The target is co-chaperonin GroES from the Microgenomates group: MKKQLNIKPLSGFALIEPEEAEEVTASGIVLPDTAKERPAQGTVLAVGAPIKHPEHEVKAEFKVGDRVLYKKWGGDEIKIGGKEYKLVKFEDVMAVIE

The starting binder is a nanobody, numbered sequentially along its chain: QVQLVESGGGLVQPRGSLRLSCAASGFDFSKTVMSWYRQAPGKEREMVSTIATEAGITNYSDSVKGRFTISRDNAKNTVYLHMNSLKPEDTAVYYCNAGRRPGLPWGQGTQVTVSS

Modelled complex:
Amino acid sequence: MKKQLNIKPLSGFALIEPEEAEEVTASGIVLPDTAKERPAQGTVLAVGAPIKHPEHEVKAEFKVGDRVLYKKWGGDEIKIGGKEYKLVKFEDVMAVIE
Amino acid sequence: QVQLVESGGGLVQPRGSLRLSCAASGFDFSKTVMSWYRQAPGKEREMVSTIATEAGITNYSDSVKGRFTISRDNAKNTVYLHMNSLKPEDTAVYYCNAGRRPGLPWGQGTQVTVSS
């Protein structure tokens, strides 16, 4: 039986499965885009509850299943079975890829 | 070219069980997060369950947690939804979705009807 984990993000966080990055070149030279801080891409696995403030609430502008761009260095990593997943704040998800 | 074909629905009595299947083609299924949604008449489509590519991470809506189980068979390009302890509230058209495909149209879905 395959083991399955149910990770439920708390308010203001989304769980994202990152797209696998391409390997560096055969020479080992890191391409300019990979050497710079640039957005990562991934698929939304779960969305936490809105962040409630006294005057308003901040909710995700994306939903489960969306392919998104998010800040690569702004979230926390979760490694399961050798694969990386990210817990990312709503504010660090920058775009939905349509 | 991308196709998602849902099947396995039907008429079932309360507390019954069904297994839905979604056959996928036209994309790299093994690298795609898959999910199930459902839509009852007059209601918005809602997320039911999501499964990651290979790590076995799953998510469920509160309304189905503990009763439904999502699974996938990457060799068969198929995602499943095992539904147990069915309730009349589960009556809906069920759709699978491939999250990494921009502009992917919804398939026809498969009707699940739980008699009252």
């Amino acid at each position: 039986m395959k083991k399955q984990l149910n990770i439920k993000p708390l308010s203001g966080f989304a769980l994202i499965e990152p797209e696998e990055a391409e390997e560096v070149t055969a020479s080992g030279i890191v391409l300019p885009d990979t050497a710079k801080e640039r957005p990562a891409q991934g698929t939304v696995l779960a969305v936490g509850a809105p962040i409630k403030h006294p005057e308003h609430e901040v909710k995700a502008e994306f939903k489960v299943g969306d392919r998104v761009l998010y800040k690569k260095w702004g979230g926390d990593e979760i490694k399961i079975g050798g694969k990386e997943y990210k817990l990312v704040k709503f504010e660090d998800v920058m775009a939905v890829i349509e | 070219q991308v196709q998602l074909v849902e099947s396995g629905g039907g008429l079932v009595q309360p507390r019954g069980s069904l297994r839905l299947s979604c056959a996928a083609s036209g994309f790299d299924f093994s690298k795609t997060v898959m999910s199930w949604y459902r839509q009852a008449p007059g209601k918005e489509r809602e997320m039911v369950s999501t499964i990651a590519t290979e790590a076995g991470i799953t998510n469920y809506s509160d309304s189905v947690k503990g009763r439904f189980t999502i699974s996938r068979d990457n060799a068969k390009n198929t995602v499943y939804l095992h539904m147990n302890s069915l309730k009349p509230e589960d009556t809906a058209v069920y759709y699978c979705n491939a999250g990494r495909r921009p502009g992917l149209p919804w398939g026809q879905g498969t009707q699940v009807t739980v008699s009252s």

All structures and outcomes here are computed predictions about the binding interface, not measurements.

The first variant is A55P. Binder Ala55, in CDR2, only grazes target Lys3, Ile80 and Tyr85. The mutation is predicted to be neutral for binding, so the starting design remains the parent, the best design so far and the basis for the next variant. Proline just brushes target Gln4, and binder Ala52 loses its packing against target Tyr85. Neither side chain at position 55 makes much contact, which may explain the tolerance.

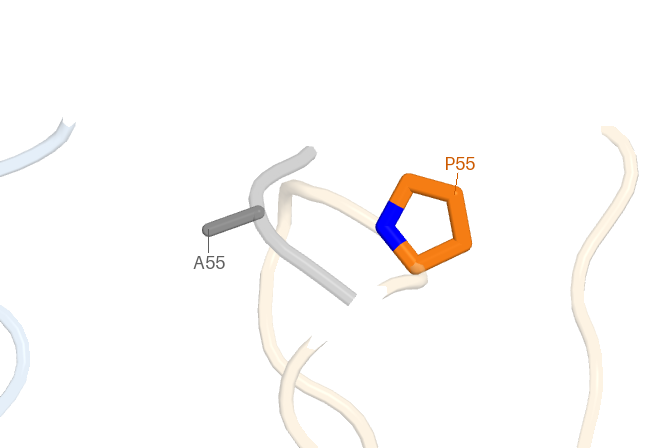
A55P, with the old binder laid onto the new pose, shows the old side chain in gray and the new in orange, while target residues, blue in close-ups, are too distant to be drawn. Each close-up shows one of several predicted models, with close polar atoms joined by dashes; some don't hold up in repeat predictions, and the text doesn't count them.

R100V replaces a CDR3 arginine that rests against target Glu19 and lies near the like charge of target Arg67. The variant is predicted to be just as able to bind the target, and the parent stays. Valine makes only glancing contact with target Glu19, Thr43, Gly65 and Arg67. Relief of charge repulsion may roughly offset the lost packing.

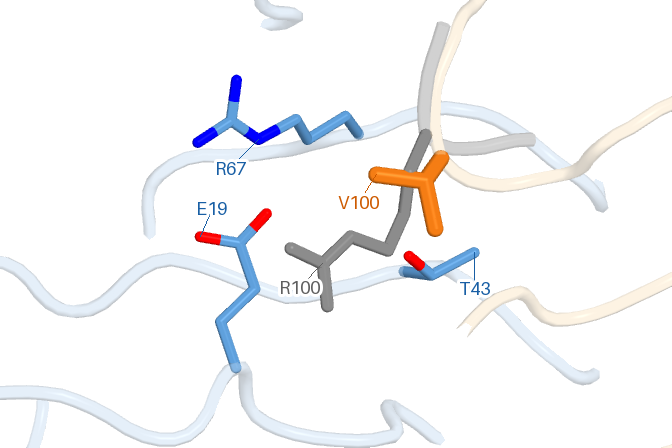
R100V is shown with target Glu19, Thr43 and Arg67.

T53R changes a CDR2 threonine that packs against target Glu17 and hydrogen-bonds to it through both backbone and side chain. The mutation weakens predicted binding and is dropped. The variant cannot be placed reliably on the target, so its contacts are unknown. Arginine might seem a natural partner for glutamate, but it is probably too long to reproduce the close fit of a short hydroxyl side chain.

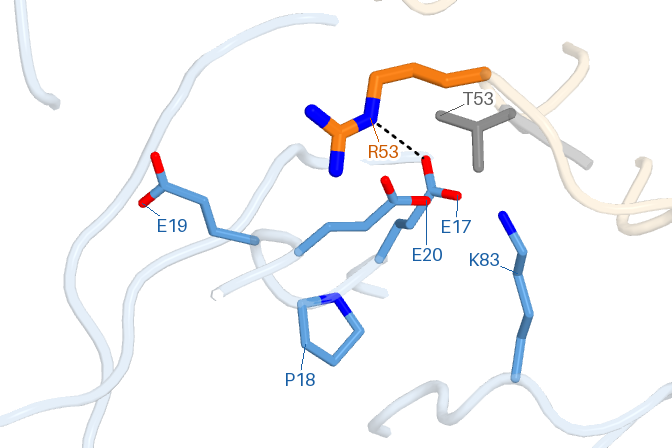
T53R is shown with target Glu17, Pro18, Glu19, Glu20 and Lys83.

Next A55L is examined, at the binder alanine that skims target Lys3, Ile80 and Tyr85. Computed binding is diminished, and the parent is kept. No dependable model of the complex emerges. Since compact proline is tolerated here, the longer reach of leucine may be the difficulty.

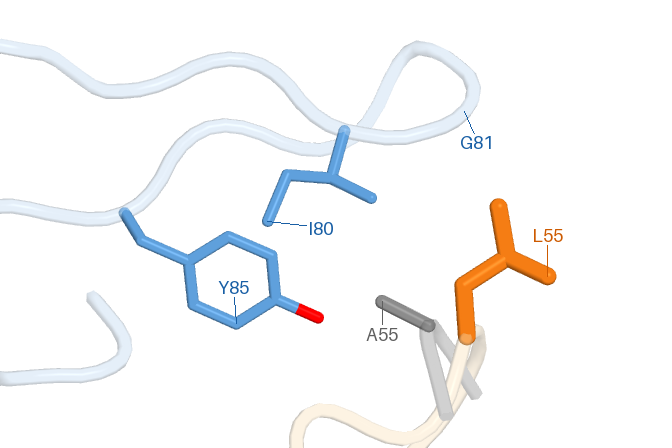
A55L is shown with target Ile80, Gly81 and Tyr85.

V33S alters a CDR1 valine nestled against target Glu17, Thr43 and Leu45. Carrying it, the nanobody is expected to be a weaker binder than the parent, so valine stays. Its placement on the target is uncertain. A small polar serine presumably cannot cover the leucine and the nonpolar parts of its neighbors as valine does.

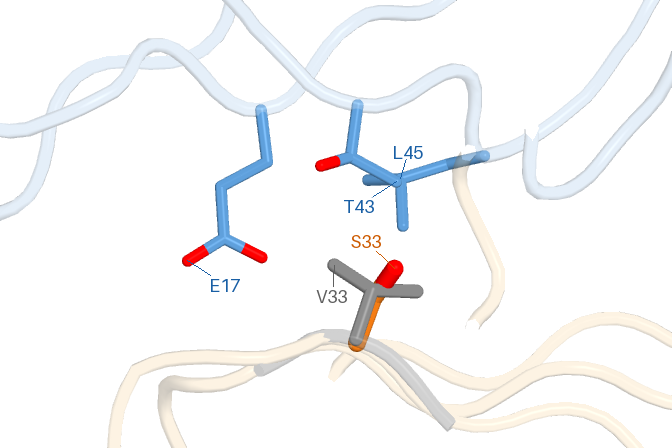
V33S is laid onto the parent's pose beside target Glu17, Thr43 and Leu45.

V33S/I51D replaces the same valine together with CDR2 Ile51, which scarcely reaches target Gln4. The pair weakens modelled binding and is set aside, again without a trustworthy pose. Aspartate could disturb the nanobody's own packing, but V33S is already unfavorable alone, so the part played by I51D is unresolved.

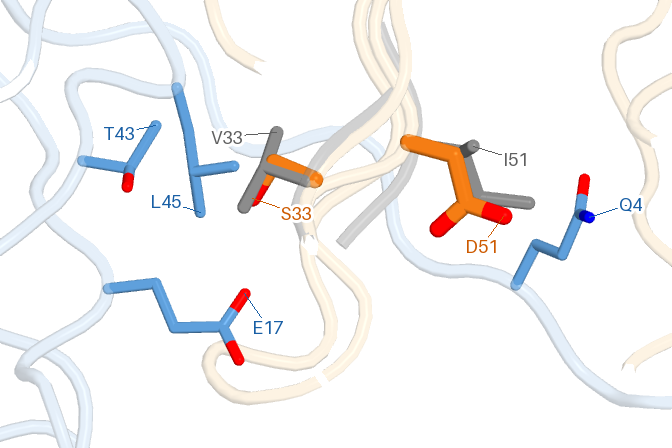
V33S/I51D is laid onto the parent's pose beside target Gln4, Glu17, Thr43 and Leu45.

T53S/N59S shortens two CDR2 side chains. Binder Thr53 packs and hydrogen-bonds with target Glu17, while binder Asn59 bonds to the backbone of target Ile7 and leans on Ala46. The pair is predicted to be favorable for binding, and this variant becomes the parent. Ser53 gives up the packing but keeps the hydrogen bonds to Glu17, and Ser59 bonds to the backbone of target Leu45. Small hydroxyl side chains may let CDR2 settle more comfortably, though neither mutation can be credited separately.

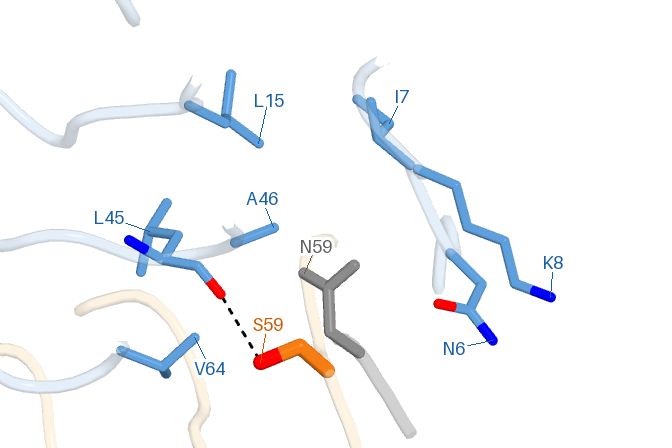
N59S is shown with nearby target residues, including Ile7, Leu45 and Ala46.

T50A trims a CDR2 threonine that, in this parent, lies against target Val64. The variant is predicted to be far better able to bind the target, and it becomes the parent. Ala50 packs against target Leu45, and the changes spread well beyond it. Binder Thr58 gains a backbone-to-backbone hydrogen bond with target Ile7, binder Tyr60 meets target Asn6, and binder Arg100 packs against target Glu19. Binder Lys65 also no longer sits near the like charge of target Lys8. The likely explanation is that threonine props the surfaces apart, and removing its bulk lets the whole nanobody seat better.

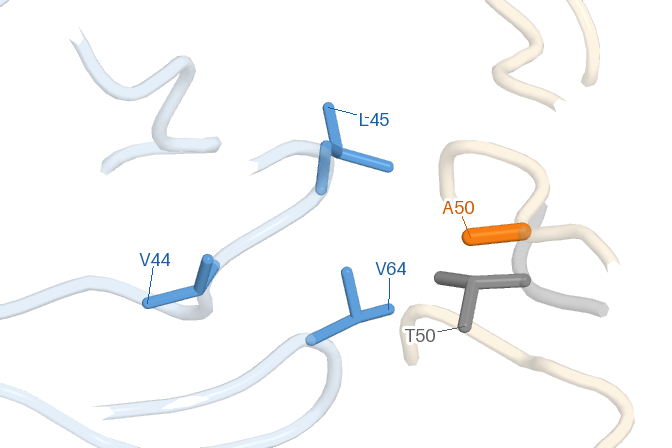
T50A is shown with target Val44, Leu45 and Val64.

A50I puts a larger, branched side chain where binder Ala50 meets target Leu45. It weakens computed binding, so alanine is retained. Isoleucine reaches both Leu45 and Val64 of the target, but the backbone bond to target Ile7, the packing against target Glu19 and the salt bridge from binder Asp62 to target Lys8 all disappear. Binder Lys65 again approaches Lys8. This partial reversal of T50A suggests that extra local contact here costs a good fit elsewhere.

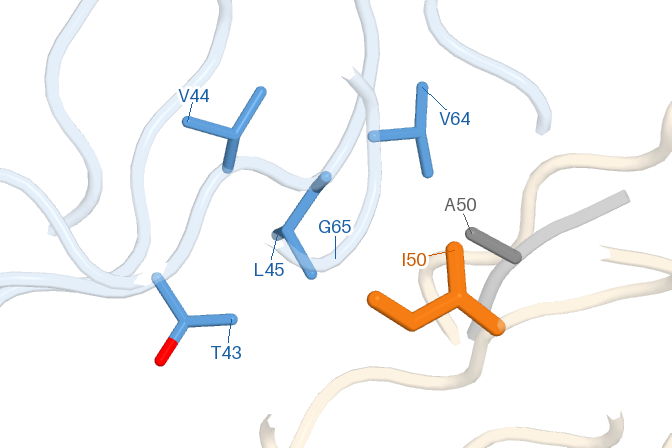
A50I is shown with target Thr43, Val44, Leu45, Val64 and Gly65.

Now consider T58H. Binder Thr58, in CDR2, rests on target Gln4 and pairs its backbone with those of target Leu5 and Ile7. Predicted binding is diminished, and the mutation is not kept. Histidine preserves the pairing, hydrogen-bonds to Gln4 and packs along target Gln4, Leu5 and Asn6. These richer contacts do not explain the result.

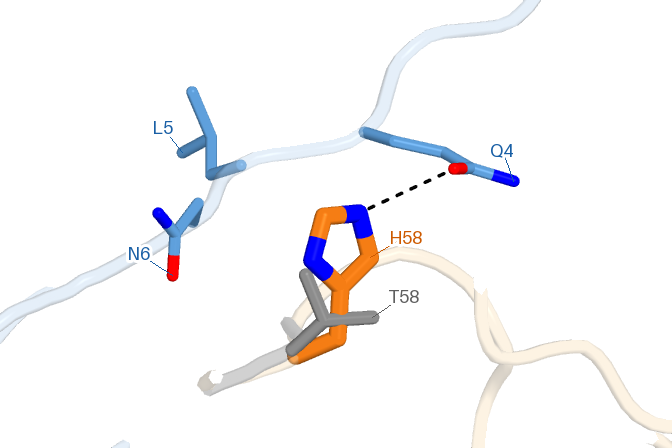
T58H is shown with target Gln4, Leu5 and Asn6.

V33H/R100I changes two binder loops. Val33 sits against target Glu17, Thr43 and Leu45, while Arg100 now packs and forms a salt bridge with target Glu19, still close to target Arg67. With both mutations, the nanobody is expected to bind far more weakly than the parent, which stands. No reliable pose is found. Histidine may be too large and polar for the valine's site, but its effect cannot be separated from that of R100I.

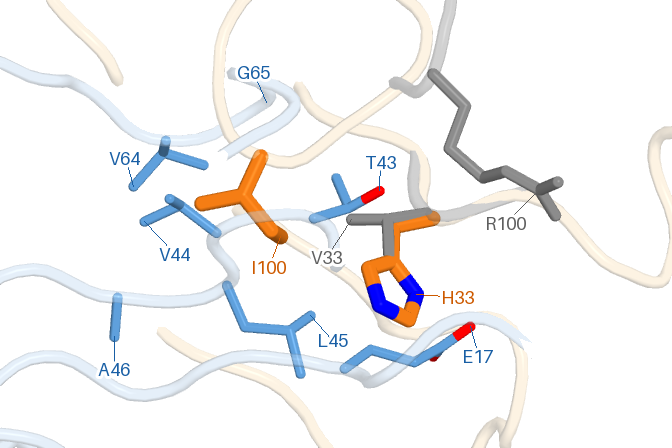
V33H/R100I is laid onto the parent's pose, with target residues including Glu17, Thr43, Leu45 and Gly65.

G56F/N97F introduces two aromatic rings. Gly56 in CDR2 bonds backbone to backbone with target Leu5, and Asn97 in CDR3 lightly touches target Val64 and Gly65. The pair has no appreciable effect on modelled binding and is not carried forward. Phe56 keeps the backbone bond and lies against target Lys2 and Ile80, while Phe97 rests on Gly65. There appears to be room for both rings, but filling it brings no net gain.

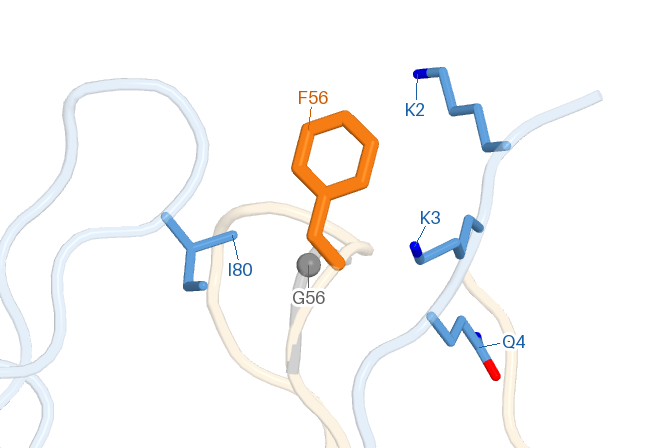
G56F is shown with target Lys2, Lys3, Gln4 and Ile80.

A50F/I57F enlarges two CDR2 residues: Ala50, on target Leu45, and Ile57, among target Ile7, Ile80 and Tyr85. The combination is predicted to be highly unfavorable for binding and is discarded. The complex cannot be modelled with confidence. Crowding is plausible, since even threonine and isoleucine fare worse than alanine at position 50, but either ring could contribute.

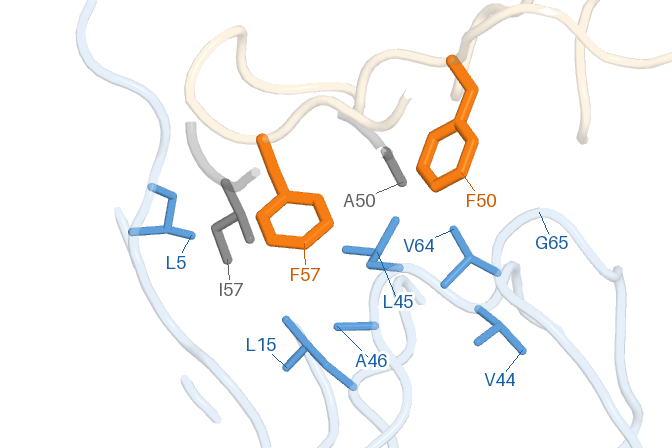
A50F/I57F is shown with target residues including Leu5, Leu15, Leu45 and Val64.

N97Q lengthens the binder amide at the fringe of target Val64 and Gly65. The variant is expected to bind about as well as the parent, which is kept. Glutamine makes the same faint contacts, suggesting that this position contributes little to the interface.

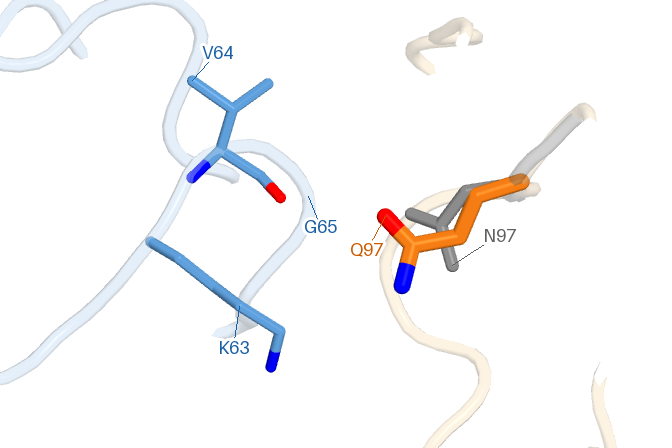
N97Q is shown with target Lys63, Val64 and Gly65.

T58S removes a methyl group from the binder threonine that touches target Gln4 and pairs with Leu5 and Ile7. It leaves predicted binding essentially unchanged, and threonine stays. Serine trades packing on Gln4 for a hydrogen bond, and binder Ser59 gains contact with target Ala46. The backbone pairing survives and probably matters more than the methyl group.

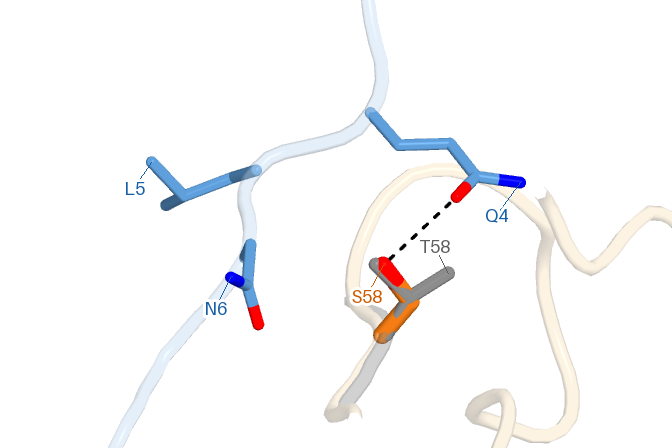
T58S is shown with target Gln4, Leu5 and Asn6.

Here G56S/T58I is examined. Both binder positions bond to the backbone of target Leu5, and Thr58 also engages target Ile7 and Gln4. Computed binding is largely unaffected, so the parent is unchanged. The backbone bonds all persist, and Ile58 packs against target Gln4 and Asn6. Contacts made through the main chain seem able to accommodate these modest side-chain changes.

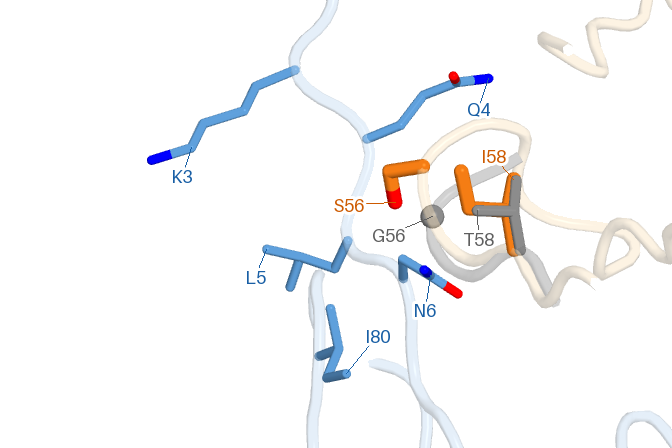
G56S/T58I is shown with target Lys3, Gln4, Leu5, Asn6 and Ile80.

T58R/P102L changes that same threonine along with CDR3 Pro102, which rests against target Glu98. Carrying both, the nanobody is predicted to be a weaker binder than the parent, and neither is adopted. Arg58 keeps the backbone pairing and both packs and hydrogen-bonds with target Gln4. Leu102 leaves Glu98 and only grazes target Arg67, while binder Arg100 is no longer close to that like charge. The lost proline contact may be responsible, but histidine at position 58 is also unfavorable, so a large residue there could share the blame.

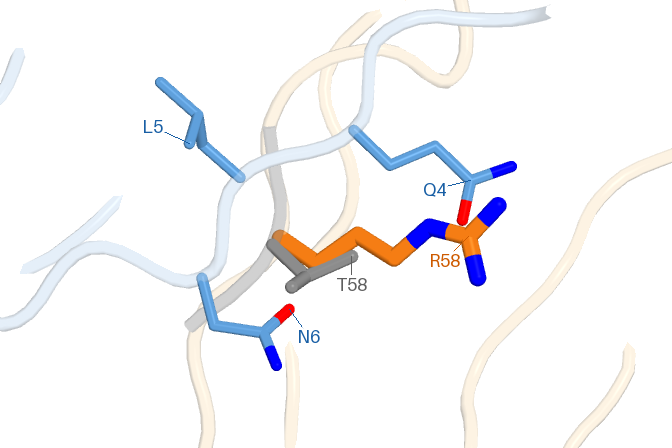
T58R is shown with target Gln4, Leu5 and Asn6.

S35Q enlarges a CDR1 serine that only just reaches target Val64. It weakens modelled binding and is dropped. Glutamine itself merely brushes target Val64 and Gly65. Elsewhere, binder Ala50 loses its packing on target Leu45, and binder Arg100 shifts its packing from target Glu19 to Asp66. The longer side chain appears to nudge the nanobody out of its close fit.

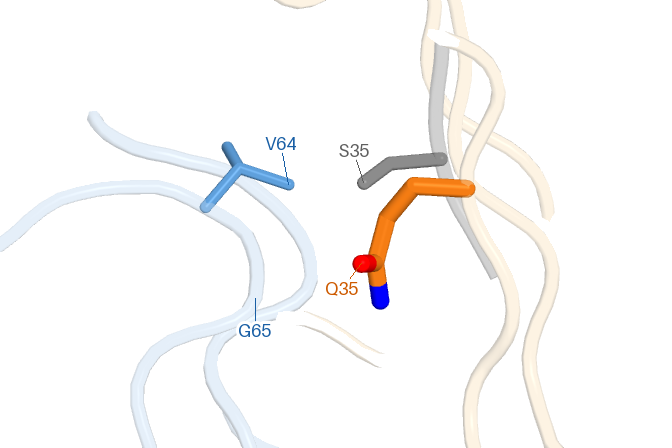
S35Q is shown with target Val64 and Gly65.

R100A cuts back the CDR3 arginine that packs and forms a salt bridge with target Glu19 while lying near target Arg67. The mutation is predicted to be favorable for binding and is carried forward. Ala100 packs against Arg67 and forms a backbone-to-backbone hydrogen bond with target Gly65. Removing the charge is probably not the whole explanation, because valine, in an earlier parent, also removes it and is neutral. Alanine's small size may let the backbone approach closely enough to outweigh the lost salt bridge.

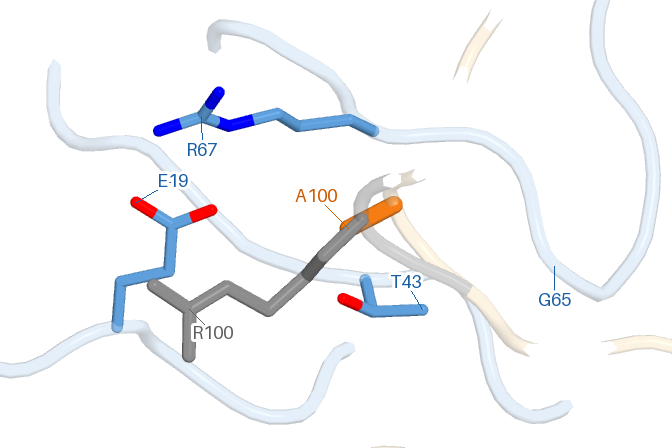
R100A is shown with target Glu19, Thr43, Gly65 and Arg67.

The best design overall carries T50A/T53S/N59S/R100A. Its interface is modelled with confidence, and it is predicted to bind far better than the starting nanobody.

Its sequence is: QVQLVESGGGLVQPRGSLRLSCAASGFDFSKTVMSWYRQAPGKEREMVSAIASEAGITSYSDSVKGRFTISRDNAKNTVYLHMNSLKPEDTAVYYCNAGARPGLPWGQGTQVTVSS

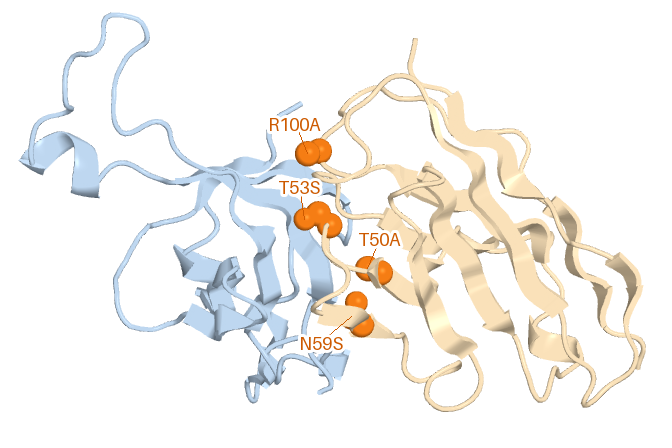
The whole final complex is shown with the target in pale blue, the binder in pale orange and the side chains that differ from the start as orange spheres.

Against this target, the predictions favor a close fit built largely on CDR2, and every retained mutation makes a side chain smaller. The clearest preference is for alanine at binder position 50, against target Leu45. Alanine is also favored at binder position 100, beside target Gly65 and Arg67. Serines at binder positions 53 and 59 are favored as a pair, hydrogen-bonding to target Glu17 and the backbone of target Leu45.

Around these small residues, the favored interface keeps its hydrophobic contacts and backbone pairing. Binder Val33 covers target Glu17, Thr43 and Leu45, and binder Ile57 lies among target Ile7, Leu15, Leu45, Ile80 and Tyr85, so medium-sized aliphatic side chains appear to suit both sites. Binder positions 56 and 58 pair with the target strand at Leu5 and Ile7, with threonine or serine serving about equally at 58. Binder Tyr37 and Met47 at target Val64, binder Asp62 at target Lys8 and binder Pro102 at target Glu98 add support, though their individual contributions are untested.

The predictions argue against more bulk at binder positions 35 and 50, and against serine at 33, arginine at 53, leucine at 55 and histidine at 58. The larger residues tried at 56 and 97 are tolerated but bring no evident gain. What the predictions favor on this surface is side chains small enough to let the backbones meet, with the existing hydrophobic contacts left intact.